A minibinder against an F5/8 type C domain from Sporadotrichida

The site on this target, an F5/8 type C domain-containing protein from Sporadotrichida, posed a mixed chemical problem. It offered a strand whose backbone could take hydrogen bonds, beside hydrophobic side chains interspersed with acids and lysines, so a binder had to cover the greasy parts while accommodating the charges. All structures and outcomes here were computed, and none was measured.

Target sequence: MEVKCATSFDERFDPNNVLNKDSKKFWVTTGLYPHELLIDLGGTKPINEIKFISTGARKIVIEGCKTTNASEFKKVGESKELMNKTGIQNETVRLTDAAPYCLIKFTIQEGWDDFTSVHNIDFN

Starting binder, 89 residues: GKTLLERIVEEAKKKGIGGVSKVEIDGKEREVTQLSDNRYSVRVDSNEAMNIAIKILDKESSDKVKMAYIYRFEEDGEKYAIIQIKLKQ

The predicted pose of the binder on its target:
């Protein structure tokens, strides 16, 4: 499982840190929204829900692709508007189409500030 | 046939590091540049950048790519993006 594409990065805060459970490692977004991660699951993985830990995010959209054909991405979930009053956002998005997927696109559609961070994305 | 990644790399190399060549992608001529021995860039419209990046990272090409990066810019109301491709070698 690896991040193959990211819309922003700082070398200190590598996008692949979202797949690491070490709380001291995270990805920080830079530049303009939306911020997108293309995640290759390393084969086909059944996914019912996605859990993530973030700061500063406002709206998350989840898209999935059941094949290696990238033209077949479909929206499979979205977050509610996330609160930013306590800092850490720990959220679960249940997929509207729980299925085996090859690729996931995790999109920070909107944020509360110019920067967001993502500390972990977990696929169940 | 040649993959989109192969077409980008081959065309970008023709002008050397920093030189600008062109490759047709999705019906438009796109500027492509070799940035270093293992880094290449493609200039695209901002709203199509992820879709084009996904096409570059097709099944045959994905294993050759360490990562692709999308940098989005807005200048004078015009939105564009640079897809930077870092190869494993």

In the starting model, the binder's fourth strand paired with the target's backbone at K4 and A6. Its second helix lay over the target's C5, E36, L38, A70, F73 and K105, and the following loop met the target's K4. Substitutions always refer to the binder. Each mutant was made from, and compared with, the best design so far, called the baseline.

The complex with Y69->V/I70->F/R72->H was likely far looser than with the baseline. All three positions lay on the fourth strand: Y69 had rested on the target's F9, I70 on its C5 and T7 while hydrogen bonding to the A6 backbone, and R72 had formed a salt bridge with its E36. The mutant had no reliable placement on the target. A lost ring, added bulk and a shorter, mostly neutral replacement for arginine could each have contributed.

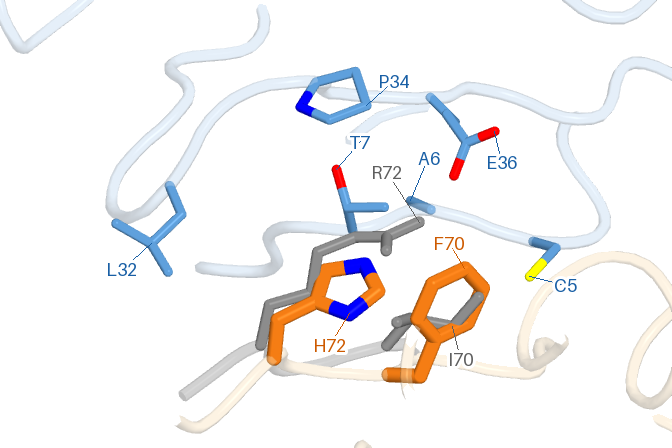
I70->F and R72->H, with old side chains gray, new ones orange, and the target's C5, A6, T7, L32, P34 and E36 blue. The close-ups each come from a single predicted structure, whose polar contacts are dashed; the text follows the consensus of the predictions, so the two can differ.

Predicted binding, given I54->L/E74->K, dropped. On the second helix, L54 covered the target's L38, A70 and F73 just as isoleucine had. On the fourth strand, K74 gave up the glutamate's faint touch on the target's L32, and the binder's L57 also lost contact with the target's K4. These small shifts did not show which substitution was responsible.

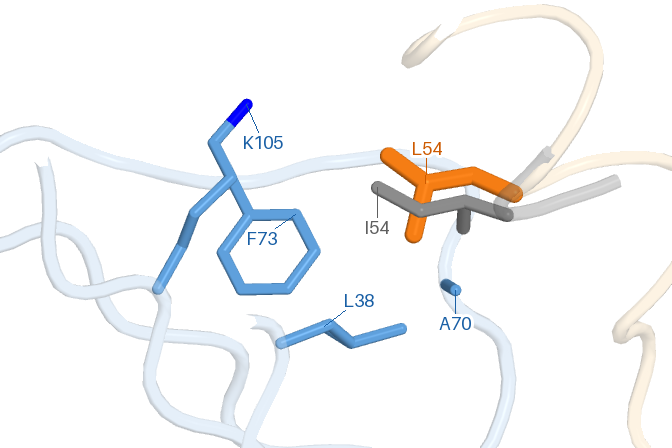
I54->L beside the target's L38, A70, F73 and K105.

With F73->N/E74->P, the complex was expected to form about as readily as before, and the baseline was retained. Both fourth-strand residues had only grazed the target's L32, and neither replacement held a steady contact. The salt bridge from the binder's R72 to the target's E36 disappeared too, suggesting that it was not indispensable.

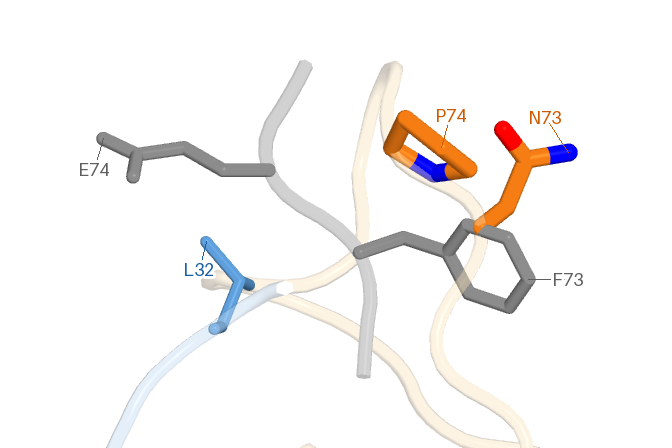
F73->N and E74->P near the target's L32.

When A68->F/I70->M was assessed, the binder greatly underperformed the baseline in predicted binding. A68 and I70 had hydrogen bonded to the target's backbone at K4 and A6, their side chains flanking its C5. No trustworthy binding mode emerged. A rigid ring and a long, flexible chain may have fitted poorly where the strands came so close.

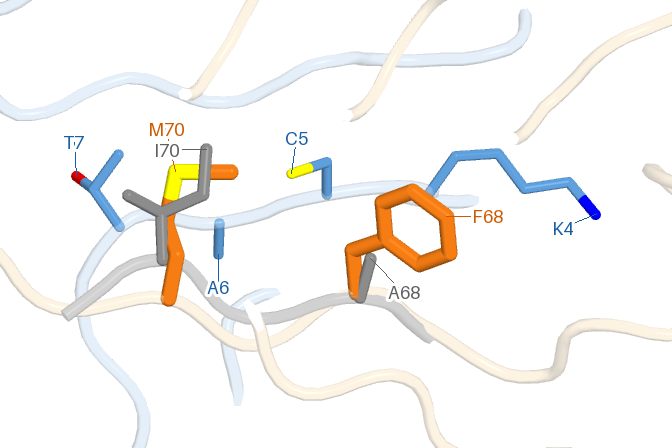
I70->M and A68->F along the target's K4, C5, A6 and T7.

The modelled grip of L57->Y/Y69->L/I70->L loosened sharply, leaving the binder's position uncertain. L57, in the loop after the second helix, had lain against the target's K4, Y69 against its F9, and I70 against its C5 and T7. Leucine matches isoleucine in size but branches farther from the backbone and favors strands less, which may have mattered at 70, although the other substitutions could also explain the loss.

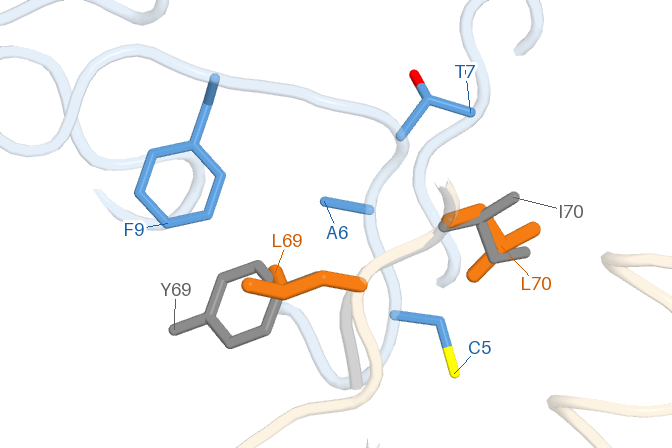
I70->L and Y69->L with the target's C5, A6, T7 and F9.

A53->M/A68->L/I70->L left the design a much weaker predicted binder, with no dependable docking. A53, on the second helix, had just reached the target's C5, which A68 and I70 also contacted. Enlarging both alanines while reshaping residue 70 may have upset the fit around that cysteine.

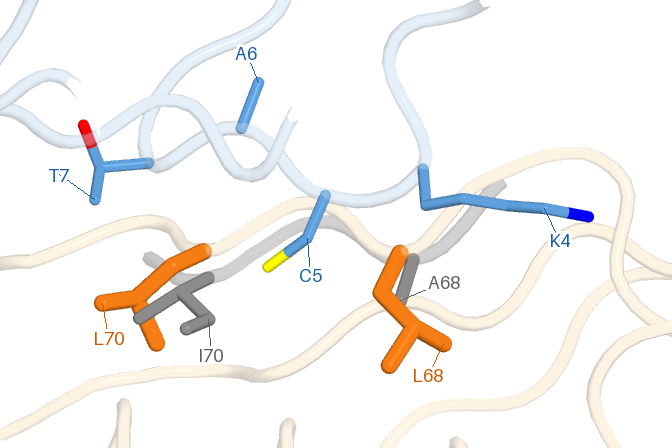
I70->L and A68->L against the target's K4, C5, A6 and T7.

The complex bearing L57->W/R72->S was likely much looser than the baseline's and could not be modelled with confidence. Tryptophan put a large ring where leucine had met the target's K4, and serine could not replace the salt bridge to its E36. Since that bridge had vanished earlier without evident cost, the tryptophan was a plausible suspect, but it was not tested alone.

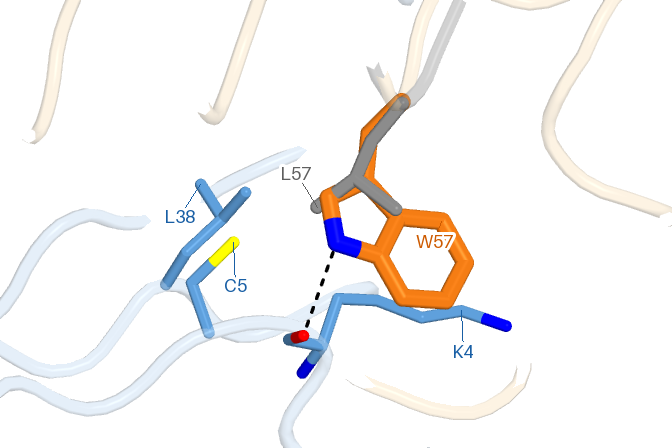
L57->W near the target's K4, C5 and L38.

Given I54->V/K59->E, computed binding fell. V54 still reached the target's L38, A70 and F73, and loop residue 59 skimmed its T68 with either charge. The unchanged partners offered no clear explanation, though the smaller valine may have covered the hydrophobic patch less fully.

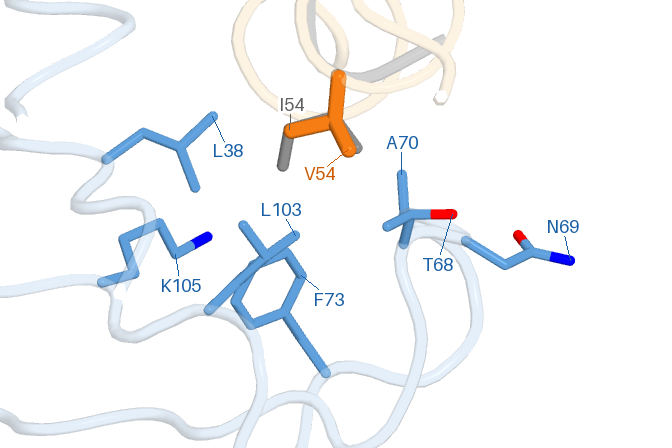
I54->V among the target's L38, T68, N69, A70, F73, L103 and K105.

After M50->L/I54->L, the complex was predicted to form far less readily, and no convincing arrangement was found. These helix residues had together spanned the target's C5, E36 and K105 (from M50) and its L38, A70 and F73 (from I54). L54 had kept its partners in an earlier mutant, so suspicion fell on residue 50, where branched leucine may have lacked methionine's reach and flexibility.

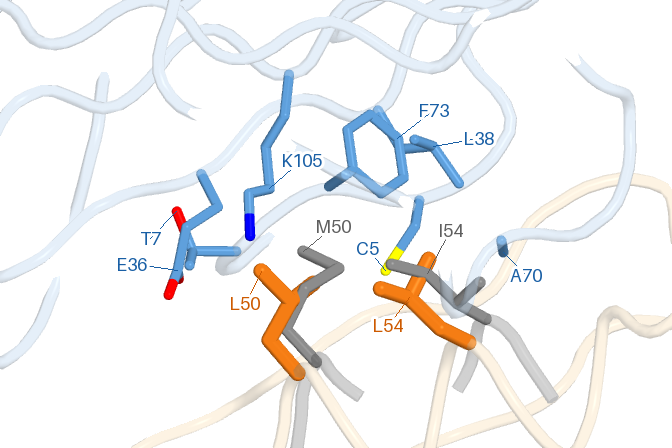
M50->L and I54->L facing the target's C5, T7, E36, L38, A70, F73 and K105.

On assessment, S62->Q/M67->L/A68->D fell far short of the baseline in predicted binding and had no well-defined position. S62, in the loop, had made a backbone hydrogen bond to the target's K4, and M67, on the fourth strand, had covered its V3, C5, A6 and P15. Aspartate at 68 would have brought a charge against the target's C5, a probable burial penalty, though its share of the loss was unknown.

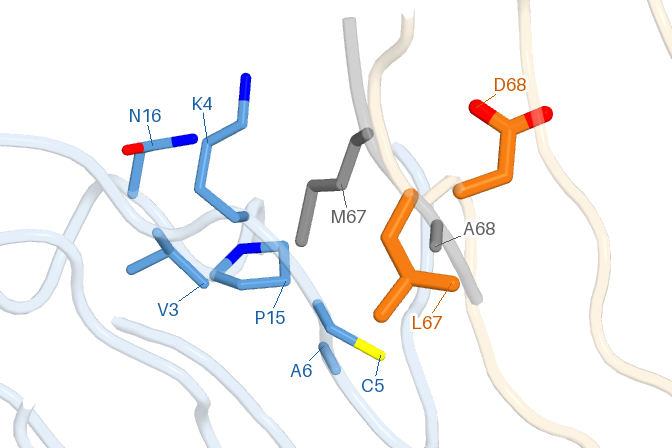
M67->L and A68->D, laid onto the earlier design's pose, with the target's V3, K4, C5, A6, P15 and N16.

The predicted hold of A68->W/F73->W on the target slackened greatly, and no credible complex resulted. The binder's F73 had been peripheral, only brushing the target's L32, whereas A68 sat in the strand pairing beside the target's C5. An indole at 68 seemed the likelier obstacle, since it could have held the backbones apart.

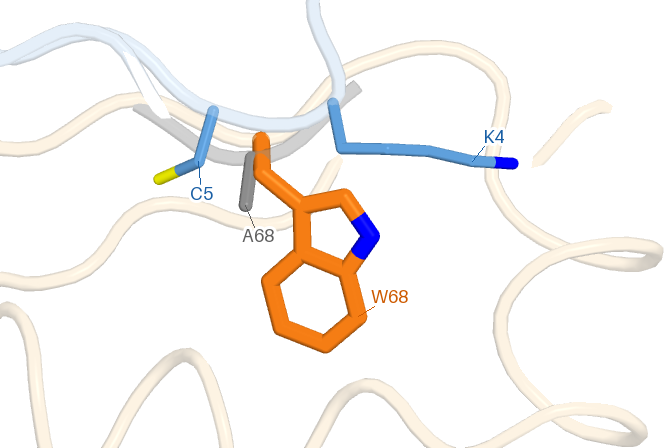
A68->W next to the target's K4 and C5.

I54->L/S62->F/A68->I made the design a stronger predicted binder, and it became the baseline. F62 kept the backbone hydrogen bond to the target's K4 and added packing against its K4, D40 and L103, where a ring could cover a leucine and the hydrocarbon parts of charged side chains. L54 retained the target's L38, A70 and F73. I68 preserved the strand pairing and the contact with the target's C5, so this position could accept more than alanine, perhaps because isoleucine's branching suits a strand. F62 supplied the visible new packing, but no substitution could be credited alone.

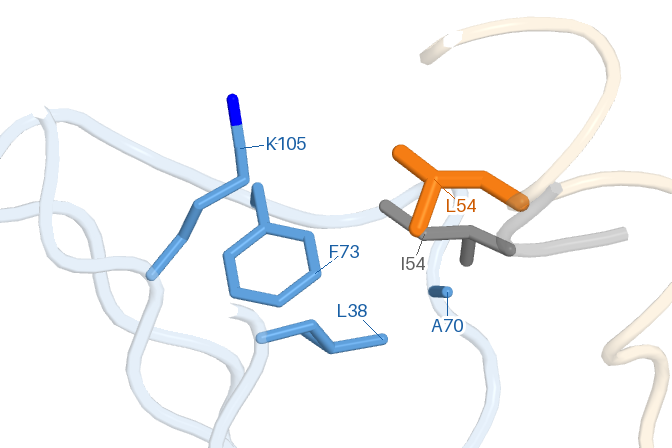
I54->L with the target's L38, A70, F73 and K105.

The complex with F62->N/V65->E/M67->W was likely looser than with the new baseline. N62 lost the phenylalanine's packing and backbone hydrogen bond. In the same loop, E65 traded a backbone hydrogen bond to the target's K4 for a salt bridge with it, but sat near the like-charged target E2. W67 left the target's V3 and P15 to lie on its E2 and K4, hydrogen bonding to E2.

Elsewhere, the binder's K59 gained a salt bridge to the target's D40 and contact with its T68, the binder's E60 met the target's N69, and the binder's K88 no longer sat close to the like-charged target K4. These gains apparently did not repay the lost hydrophobic cover and backbone bonding.

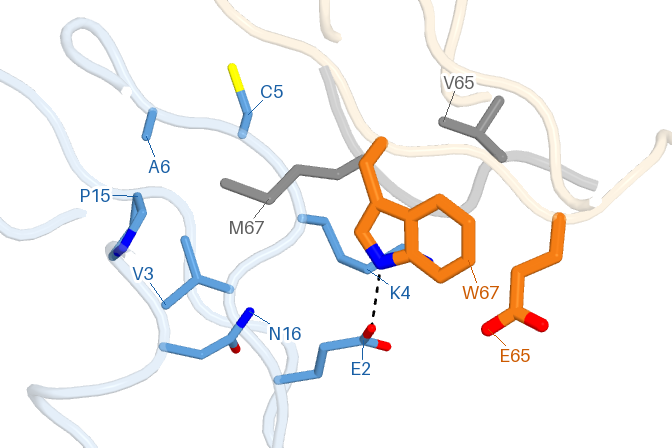
M67->W and V65->E with the target's E2, V3, K4, C5, A6, P15 and N16.

Modelled binding, given M50->L/K66->F/I70->L, dropped steeply, and the binder found no reliable seat. K66, on the fourth strand, had only skirted the target's E2, V3 and K4, while M50 and I70 had both pressed on its C5. Each of the leucine substitutions had appeared in an earlier large loss, which again pointed to shape around the cysteine.

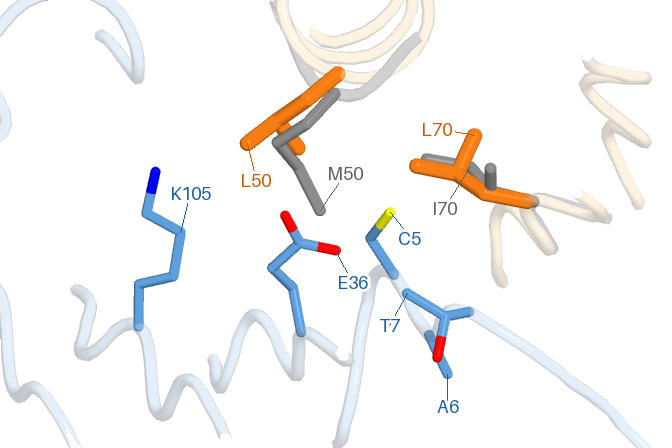
I70->L and M50->L around the target's C5, A6, T7, E36 and K105.

With Y71->D/Y80->K, the complex was expected to form more readily, and both substitutions passed into the baseline. Y71, on the fourth strand, had touched the target's F9, whereas D71 made no lasting contact. Residue 80, on the fifth strand, had no steady partner before or after. The contacts did not explain the gain.

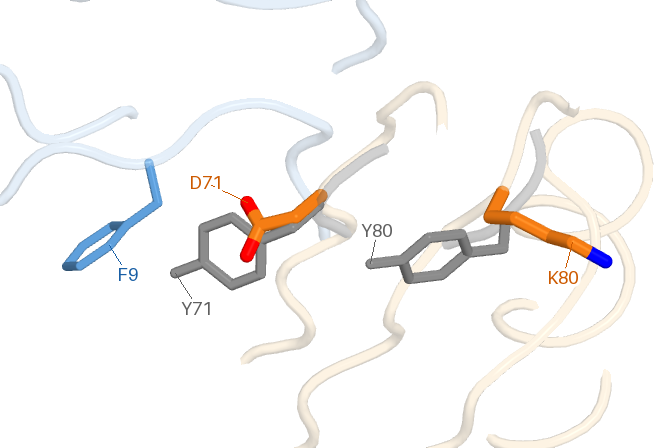
Y71->D and Y80->K with the target's F9.

Assessed next, L57->A/I70->A/E74->I greatly underperformed the baseline in predicted binding, with its placement unresolved. The alanines removed most of the side chains that had met the target's K4 (from 57) and its C5 and T7 (from 70), probably leaving gaps. Residue 74 had been marginal, at the edge of the target's L32.

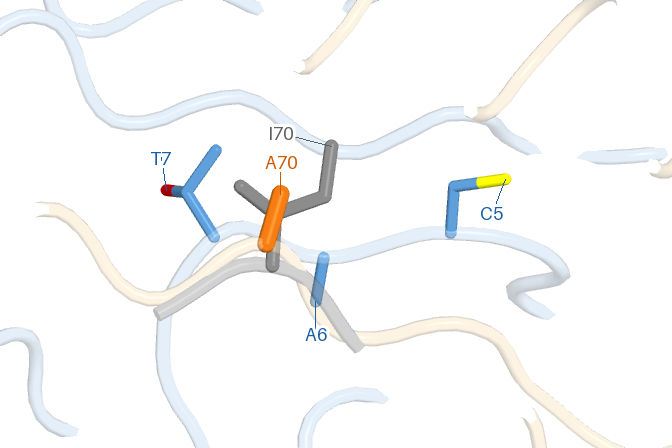
I70->A beside the target's C5, A6 and T7.

The computed grip of M50->K/A53->N loosened greatly. K50 lost methionine's packing on the target's C5, E36 and K105 and brought a positive charge close to K105, while N53, like the alanine, hardly reached C5. The binder also lost the L54 contact with the target's F73, the L57 contact with its K4 and the R72 bridge to its E36. It gained contact from F62 to the target's T68 and a bridge from K66 to its E2. Repulsion and lost hydrophobic packing plausibly shifted the helix.

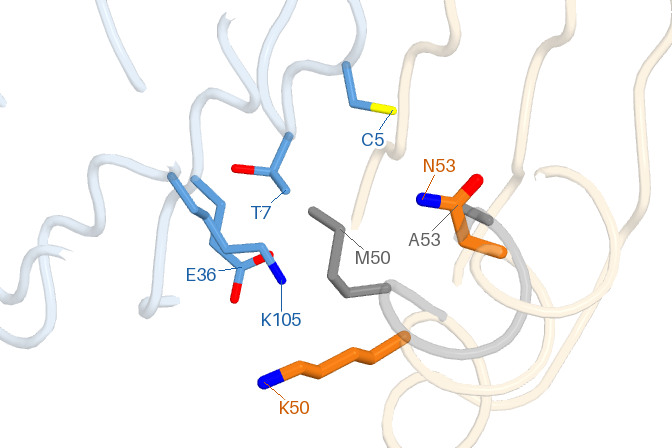
M50->K and A53->N facing the target's C5, T7, E36 and K105.

D45->P/E74->P left the design a stronger binder by prediction, and both substitutions were kept. P74 settled against the target's L32, which glutamate had only grazed, and its nonpolar ring suited that partner. Residue 45, on the third strand, had no steady target contact in either form. E74->P had brought neither contact nor gain alongside F73->N, so its effect may have depended on its surroundings, or P45 may have helped indirectly.

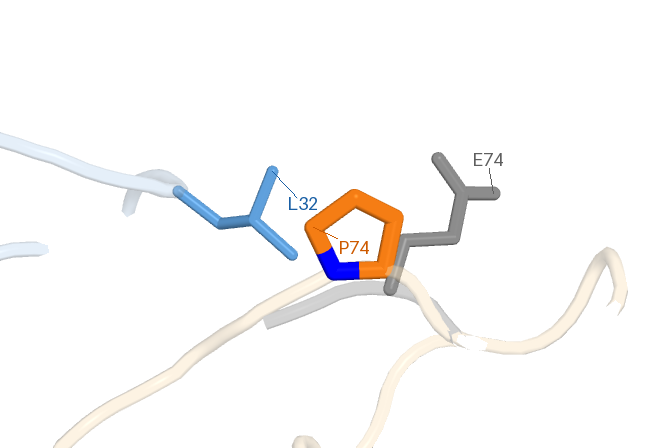
E74->P beside the target's L32.

This mutant was the best design overall, carrying D45->P/I54->L/S62->F/A68->I/Y71->D/E74->P/Y80->K. It was predicted to bind far better than the start, with a confidently modelled interface. In that model the binder's K79 also lay on the target's L32, and R72 packed on the target's P34 and hydrogen bonded to its backbone while bridging to E36. The binder's K88 remained near the like-charged target K4.

Final sequence: GKTLLERIVEEAKKKGIGGVSKVEIDGKEREVTQLSDNRYSVRVPSNEAMNIALKILDKESFDKVKMIYIDRFPEDGEKKAIIQIKLKQ

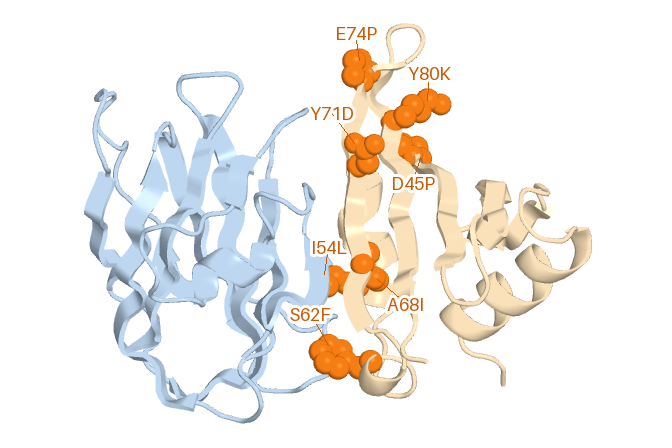
The whole final complex, with the target pale blue, the binder pale orange and side chains that differ from the start as orange spheres.

The predictions favored a binder that paired with the target's backbone at K4 and A6 through positions 68 and 70 and surrounded its C5 with well-fitted nonpolar side chains: methionine at 50, isoleucine or alanine at 68, and isoleucine at 70. Around that core they favored leucine or isoleucine at 54 for the target's L38, A70 and F73, leucine at 57 for its K4, and phenylalanine at 62 for its K4, D40 and L103. The best design also kept M67 on the target's V3 and P15, Y69 on its F9 and R72 at its E36, and placed proline at 74 against its L32.

The predictions disfavored every mutant that replaced M50, L57 or I70, even with leucine at 50 or 70, and every one with an aromatic, leucine or aspartate at 68. They also argued against a positive charge at 50 beside the target's K105, and against trading hydrophobic cover for peripheral salt bridges. Because substitutions always came in groups, these preferences remained inferences about individual positions.